Minibinder substitutions against a 2Fe-2S ferredoxin

The target was the 2Fe-2S ferredoxin of Mucilaginibacter pineti.

Target sequence: MINITIQNIEEETAVLDVQQFEGHSLMEALKSSGYDLLAACGGMALCASCRIEIEKGIGALAEPFGQELDTLDVLPDAAISSRLSCQLKVNQEMDGMHIRIPKS

Starting binder: MEALMRRIERRNQEIAEAAEEKTWKELLRPMQKNERELKRFYRKVQSDPEKGEEIKKFMRKNRKFTLKILKEKDARN

Co-folded model of the target and the binder:
Amino acid sequence: MINITIQNIEEETAVLDVQQFEGHSLMEALKSSGYDLLAACGGMALCASCRIEIEKGIGALAEPFGQELDTLDVLPDAAISSRLSCQLKVNQEMDGMHIRIPKS
Amino acid sequence: MEALMRRIERRNQEIAEAAEEKTWKELLRPMQKNERELKRFYRKVQSDPEKGEEIKKFMRKNRKFTLKILKEKDARN
């Protein structure tokens, strides 16, 4: 089981088992589960709409690099805890992670 | 540029000294302020290849420093 605790934009918290999405993006897992990651992205051209905030478990993730880091650099509201969920592949190390879906 | 970098480093030192006492959210606030100031400055100088690259290198260094603090805070639950 890969259980991730998710706080949505209305501050509601749920635990989601994302093991079926292992090897796929965390964004895909969240969208499939009904989370609103597309509220800010009208064109799907920018990964900004897939931005999440890591609230627990950040040490289990490889640091952002390359294109993800370049994108985070230009997002004014991105924090050090911000990741682009489209760039995170679901894996066992994510078990117990807490994330928040930010308001845009 | 040097004044901005010194201000960021001073604020980072204050963040590190307060890390044990402050909550995750309390630490993120000054970190976010640093990020906004750096991004605002980068936007002004990014067309200058030398200054743009220099500020970007500083942003990377700043990220590694603050991320280390967040990882340590995360480990304490």
């Amino acid at each position: 089981m890969i259980n991730i605790t998710i706080q949505n934009i209305e501050e509601e918290t749920a635990v989601l088992d994302v093991q079926q999405f292992e090897g796929h993006s965390l964004m895909e897992a969240l969208k499939s589960s009904g989370y609103d990651l597309l509220a800010a992205c009208g064109g799907m051209a920018l990964c900004a709409s897939c931005r999440i905030e890591i609230e627990k478990g950040i040490g289990a993730l490889a640091e952002p690099f390359g294109q993800e880091l370049d994108t985070l650099d230009v997002l004014p509201d991105a924090a050090i805890s911000s990741r682009l969920s489209c760039q995170l592949k679901v894996n066992q190390e994510m078990d117990g992670m807490h994330i928040r879906i930010p308001k845009s | 540029m040097e004044a901005l970098m010194r201000r960021i480093e001073r604020r980072n030192q204050e963040i590190a000294e307060a890390a044990e006492e402050k909550t995750w959210k309390e630490l993120l606030r000054p970190m976010q302020k640093n990020e906004r100031e750096l991004k605002r400055f980068y936007r002004k100088v990014q067309s200058d290849p030398e200054k743009g690259e220099e500020i970007k290198k500083f942003m990377r260094k700043n990220r590694k420093f603050t991320l280390k603090i967040l990882k340590e805070k995360d480990a304490r639950n």

All structures and outcomes described here were computed rather than measured, and real binding may differ.

Variant 1. Q32→Y was evaluated, and this binder was predicted to bind far more weakly than the starting design. Q32, on binder helix 2, had rested against target A79. With tyrosine there, no reliable binding arrangement emerged, possibly because the ring was too bulky to lie beside that target loop.

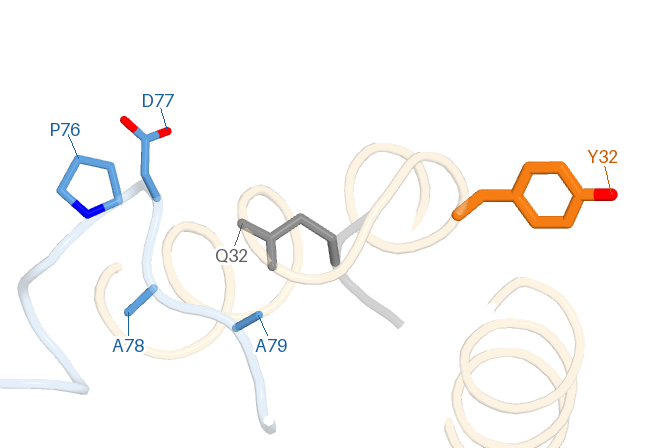
Q32→Y overlaid on the earlier design's pose, with the old side chain gray, the new one orange, and target P76, D77, A78 and A79 blue. Throughout, dashed lines are the polar contacts of just the one model drawn; the discussion ignores those that don't recur across predictions.

Variant 2. The binder bearing Q32→S + R60→I was predicted to engage the target far less tightly than the starting design. Serine shortened the side chain facing target A79, while isoleucine replaced a helix 3 arginine that had touched target L69 and formed salt bridges with target D70 and D73. The complex could not be modelled with confidence, and the substitutions' effects could not be separated.

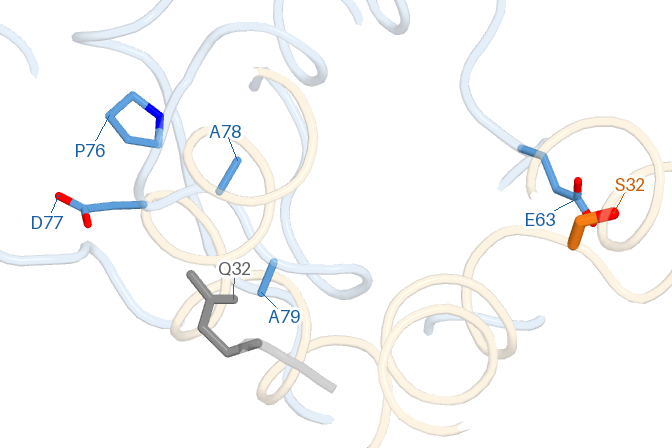
Q32→S overlaid on the earlier pose, with target E63 and P76 to A79.

Variant 3. With W24→Y, the modelled binder held the target more firmly and became the current lead. The helix 2 tryptophan had lain against target E55 and I58. Tyrosine kept the E55 contact, gave up I58 and hydrogen-bonded to the backbone of target I54, while binder L28 gained contact with target S81. A smaller ring with a hydroxyl group may have suited this target strand better.

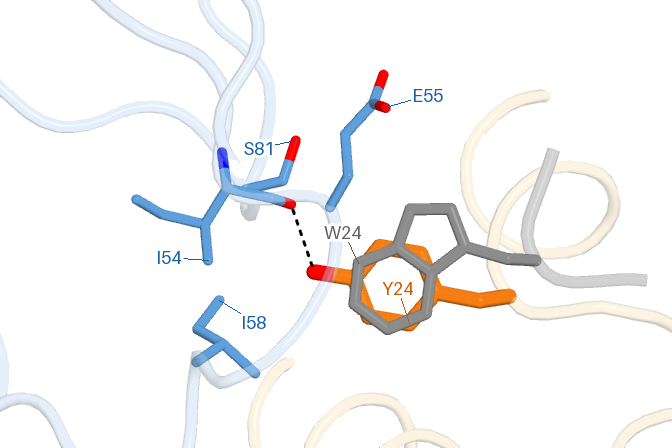
W24→Y with target I54, E55, I58 and S81.

Variant 4. Evaluation of K44→R gave a binder expected to bind about as strongly as the current lead. Neither side chain at this helix 2 position made lasting contact with the target, and the lysine was retained.

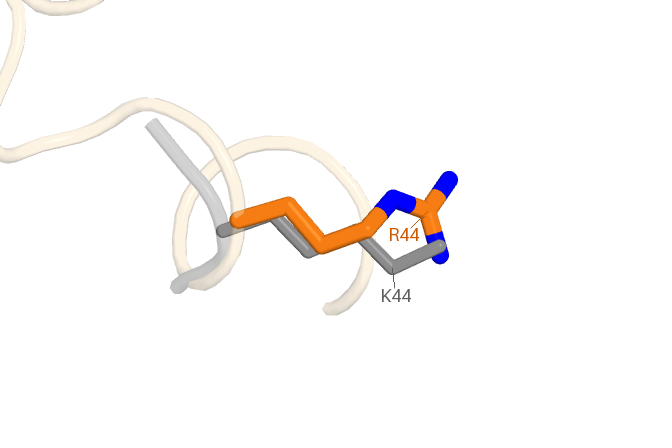
K44→R, with no target residue near enough to draw.

Variant 5. The binder bearing R60→Y + T66→W was computed to engage the target much less tightly than the current lead. On helix 3, tyrosine removed the charge paired with target D70 and D73, and tryptophan put a large ring where threonine had only grazed target I80. No dependable pose was found; lost charge pairing, crowding or both could have been responsible.

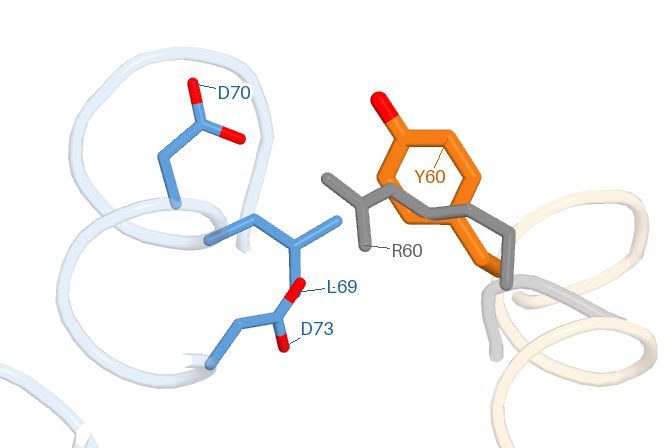
R60→Y with target L69, D70 and D73.

Variant 6. With R60→K, the binder was predicted to hold the target less firmly than the current lead. Lysine still touched target L69 but lost the salt bridges to target D70 and D73. New salt bridges from binder K25 to target E55 and binder R63 to target D73 did not compensate, nor did a hydrogen bond from binder D74 to the backbone of target G59. Positive charge alone seemed insufficient: arginine's broad guanidinium group probably spanned the aspartates better than lysine's amine could.

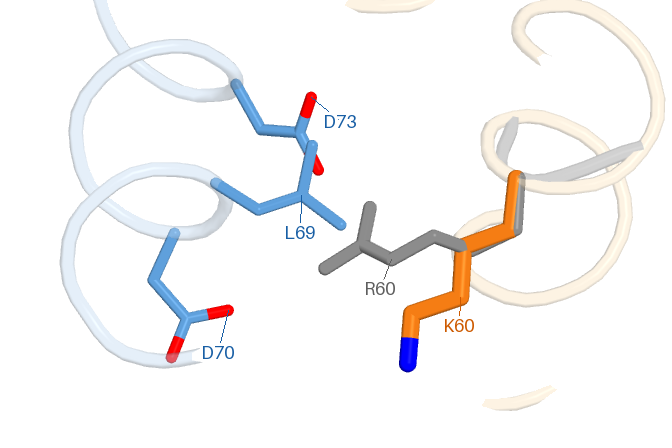
R60→K with target L69, D70 and D73.

Variant 7. R60→I was evaluated alone, and predicted binding was far weaker than for the current lead. Isoleucine could not form arginine's salt bridges with target D70 and D73, and the binder could not be placed reliably. Beside the milder loss with lysine, this suggested that the acidic target helix called for a long, positively charged partner.

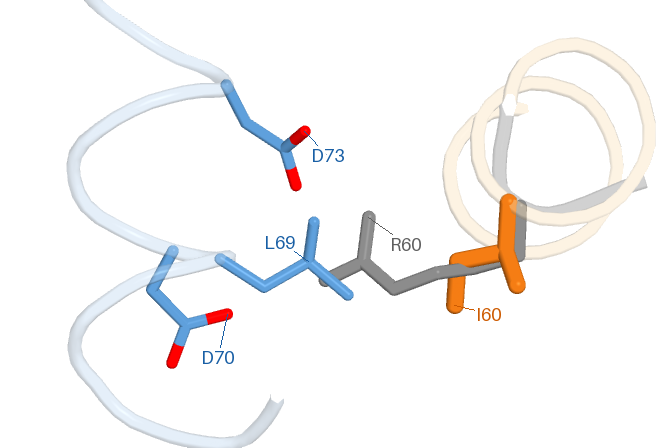
R60→I overlaid on the earlier pose, with target L69, D70 and D73.

Variant 8. The binder bearing R63→T + D74→W was expected to engage the target far less tightly than the current lead. On helix 3, R63 had lain against target L69 and I80, while D74 had fitted along target K56 to I58, hydrogen-bonding to the G57 and I58 backbone. No convincing complex resulted. Threonine may have lacked reach, or tryptophan may have disrupted the close polar fit.

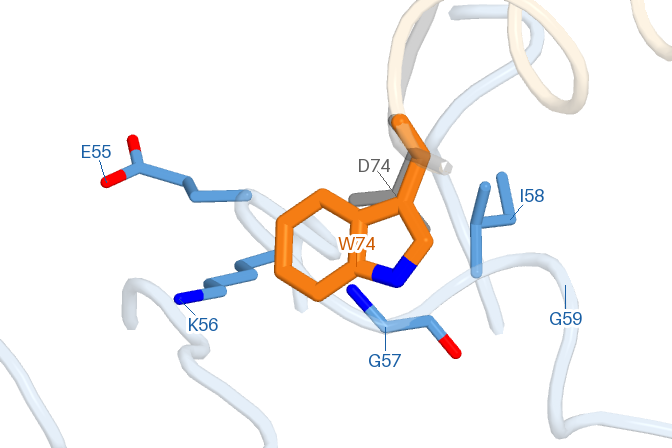
D74→W overlaid on the earlier pose, with target E55 to G59.

Variant 9. With Y24→R + E35→V, the modelled binder held the target much less firmly than the current lead. These helix 2 substitutions removed the ring beside target I54 and E55 and shortened the side chain touching target I80. The pose was too uncertain to show which mattered, but offering a positive charge to target E55 was evidently not enough.

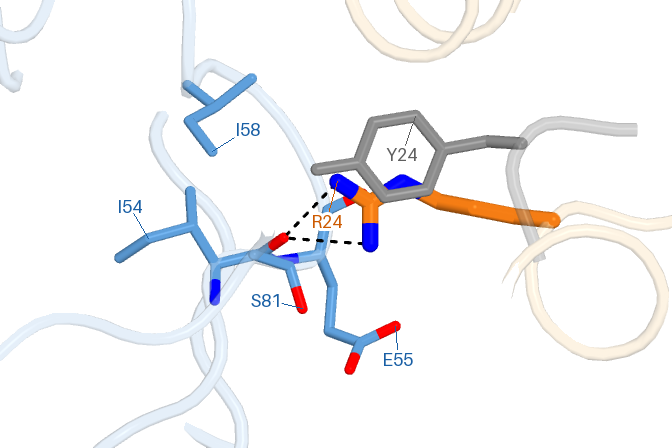
Y24→R with target I54, E55, I58 and S81.

Variant 10. T66→A + L70→T was evaluated, and this binder was computed to bind far more weakly than the current lead. On helix 3, alanine settled against target I80, which T66 had only brushed. However, the firm contact of binder L70 with I80 gave way to glancing contacts with target I58 and I80. Binder D74 also left target K56, although binder R63 gained a salt bridge to target D73. Losing leucine's hydrophobic bulk was a plausible cause, but was not tested alone.

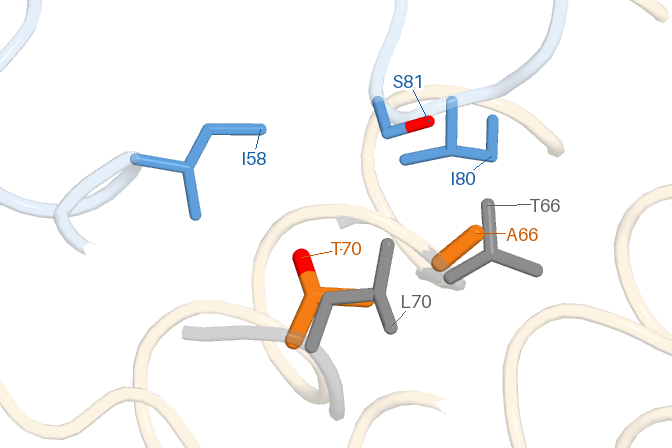
T66→A + L70→T with target I58, I80 and S81.

Variant 11. The binder bearing Y24→N + R63→M was predicted to engage the target much less tightly than the current lead. Asparagine lacked the ring and reach that tyrosine had brought to target I54 and E55, and methionine replaced the arginine lying across target L69 and I80. Without a trustworthy pose, the loss could not be traced to particular contacts.

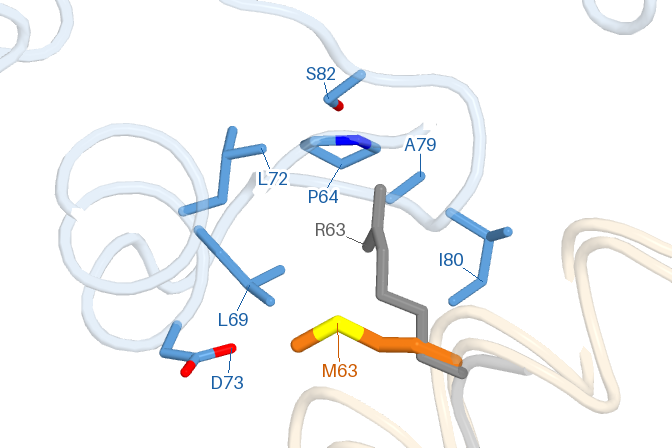
R63→M overlaid on the earlier pose, with target residues including L69, D73 and I80.

Variant 12. With K25→R + E35→Q, the binder was predicted to hold the target more firmly, and both helix 2 substitutions entered the current lead. R25 formed a salt bridge with target E55, which lysine had scarcely reached, and Q35 kept glutamate's contact with target I80. Binder R63 gained a salt bridge to target D73, while binder Q32 exchanged a hydrogen bond to the backbone of target D77 for contact with target A79. The new charge pairs, the removal of a negative charge near an acidic surface, or both may have helped.

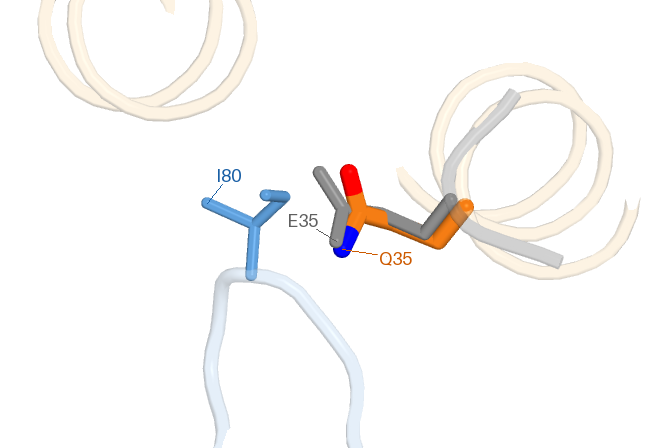
E35→Q with target I80.

Variant 13. Evaluation of K39→M + L67→A gave far weaker predicted binding than for the current lead. K39, on helix 2, had touched target D73 and hydrogen-bonded to the backbone of target L72, L75 and A78, which methionine's side chain could not do. L67, on helix 3, had contacted target I58, E63 and I80, a span probably beyond alanine. Either loss could have explained why no credible complex emerged.

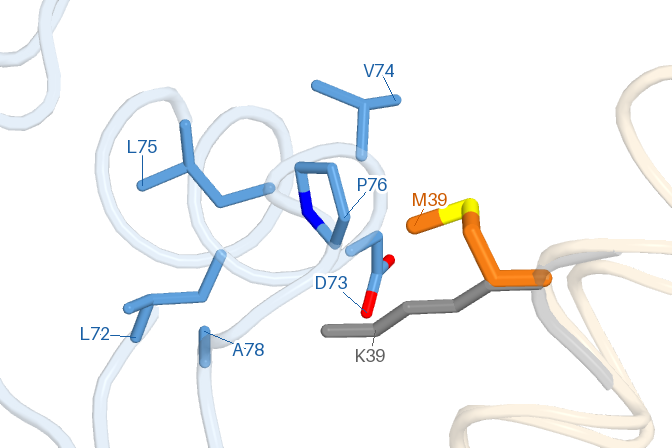
K39→M overlaid on the earlier pose, with target L72 to P76 and A78.

Variant 14. The binder bearing E14→K + K73→A was computed to engage the target more tightly and became the current lead. Neither position, on helices 1 and 3 respectively, made persistent target contact before or after. Binder Y24 gained packing against target I54 and S81, so the effect may have been indirect, but the contacts did not reveal how it arose.

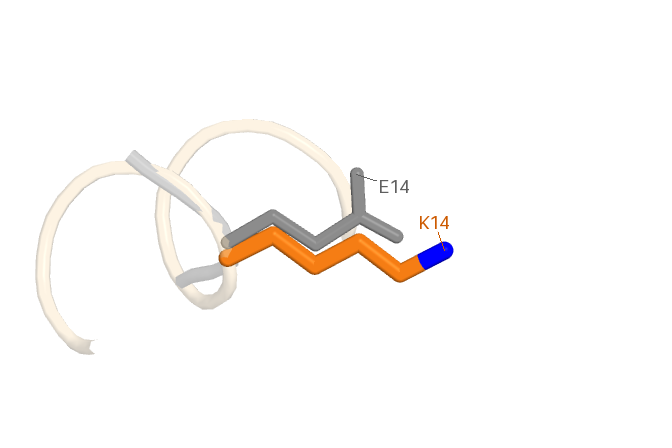
E14→K, with no target residue near enough to draw.

Variant 15. With Y24→E + L70→M, the modelled binder held the target far less firmly than the current lead. Glutamate left tyrosine's site at target I54, E55 and S81 for target K56 and the G57 backbone, and residue 70 of the binder shifted from target I80 to I58. Binder T66 gained contact with target I80 as binder L67 lost it, and the salt bridges from binder R25 and K71 to target E55 and E63 disappeared. Repulsion between the new glutamate and target E55 may have contributed, as may methionine's different shape.

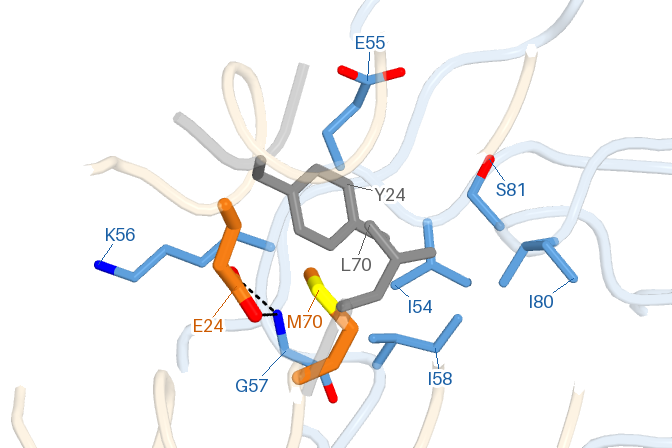
Y24→E + L70→M with target I54 to I58, I80 and S81.

Variant 16. Y24→H + Y42→F was evaluated, and this binder was expected to bind far more weakly than the current lead. Histidine kept the hydrogen bond to the target I54 backbone and the contact with target E55, but lost the packing against target I54 and S81. F42, on helix 2, met target V74 more fully than tyrosine had, while binder D74 lost packing against target K56 and I58. Preserving the hydrogen bond at position 24 was thus insufficient here, though neither substitution could be blamed alone.

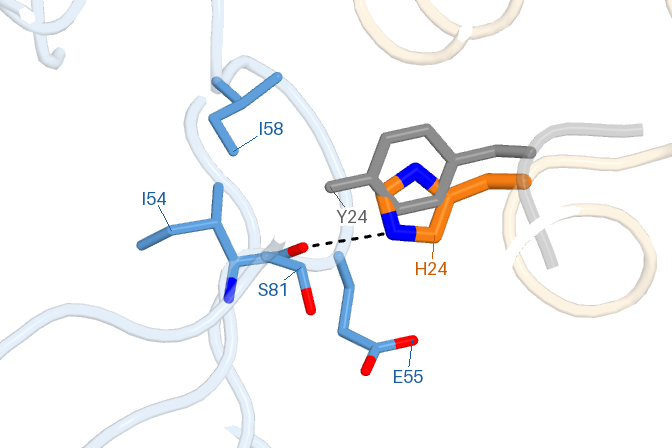
Y24→H with target I54, E55, I58 and S81.

Variant 17. The binder bearing N77→Y was predicted to engage the target less tightly than the current lead. At this terminal loop position, both side chains only skimmed target K56, so the contacts left the loss unexplained.

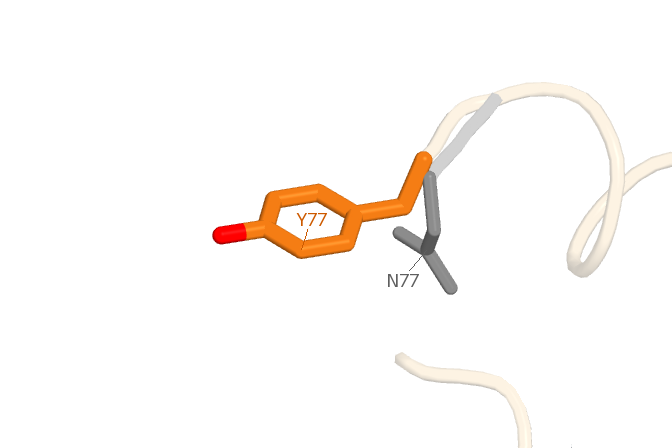
N77→Y, with no target residue near enough to draw.

The best design overall was variant 14, which carried E14→K + W24→Y + K25→R + E35→Q + K73→A. It had a confidently modelled interface and was predicted to bind far more strongly than the starting design.

Final binder: MEALMRRIERRNQKIAEAAEEKTYRELLRPMQKNQRELKRFYRKVQSDPEKGEEIKKFMRKNRKFTLKILKEADARN

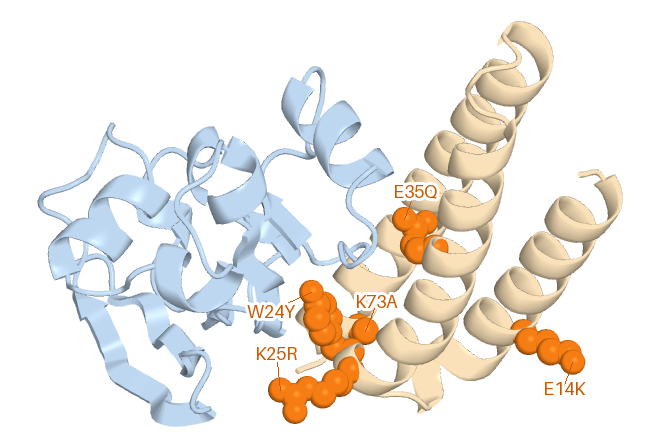
The final complex, with the target pale blue, the binder pale orange and the substituted side chains as orange spheres.

The predictions favored a binder whose helices 2 and 3 met the target's acidic residues with long, positive side chains. The clearest case was binder R60 against target D70 and D73, where even lysine fell short. Binder R25, R36, R63 and K71 paired with target E55, D77, D73 and E63, respectively. Around target I58 and I80, the favored design kept leucines at binder positions 67 and 70, with Q35 alongside. It also hydrogen-bonded to the target backbone through Y24, K39 and D74, with tyrosine preferred to tryptophan at position 24.

The predictions disfavored uncharged residues at binder position 60 and tyrosine at 32 or 77. Variants that replaced Y24, K39, R63, L67, L70 or D74 also fared much worse, which argued for preserving these residues, although that evidence came only from paired substitutions.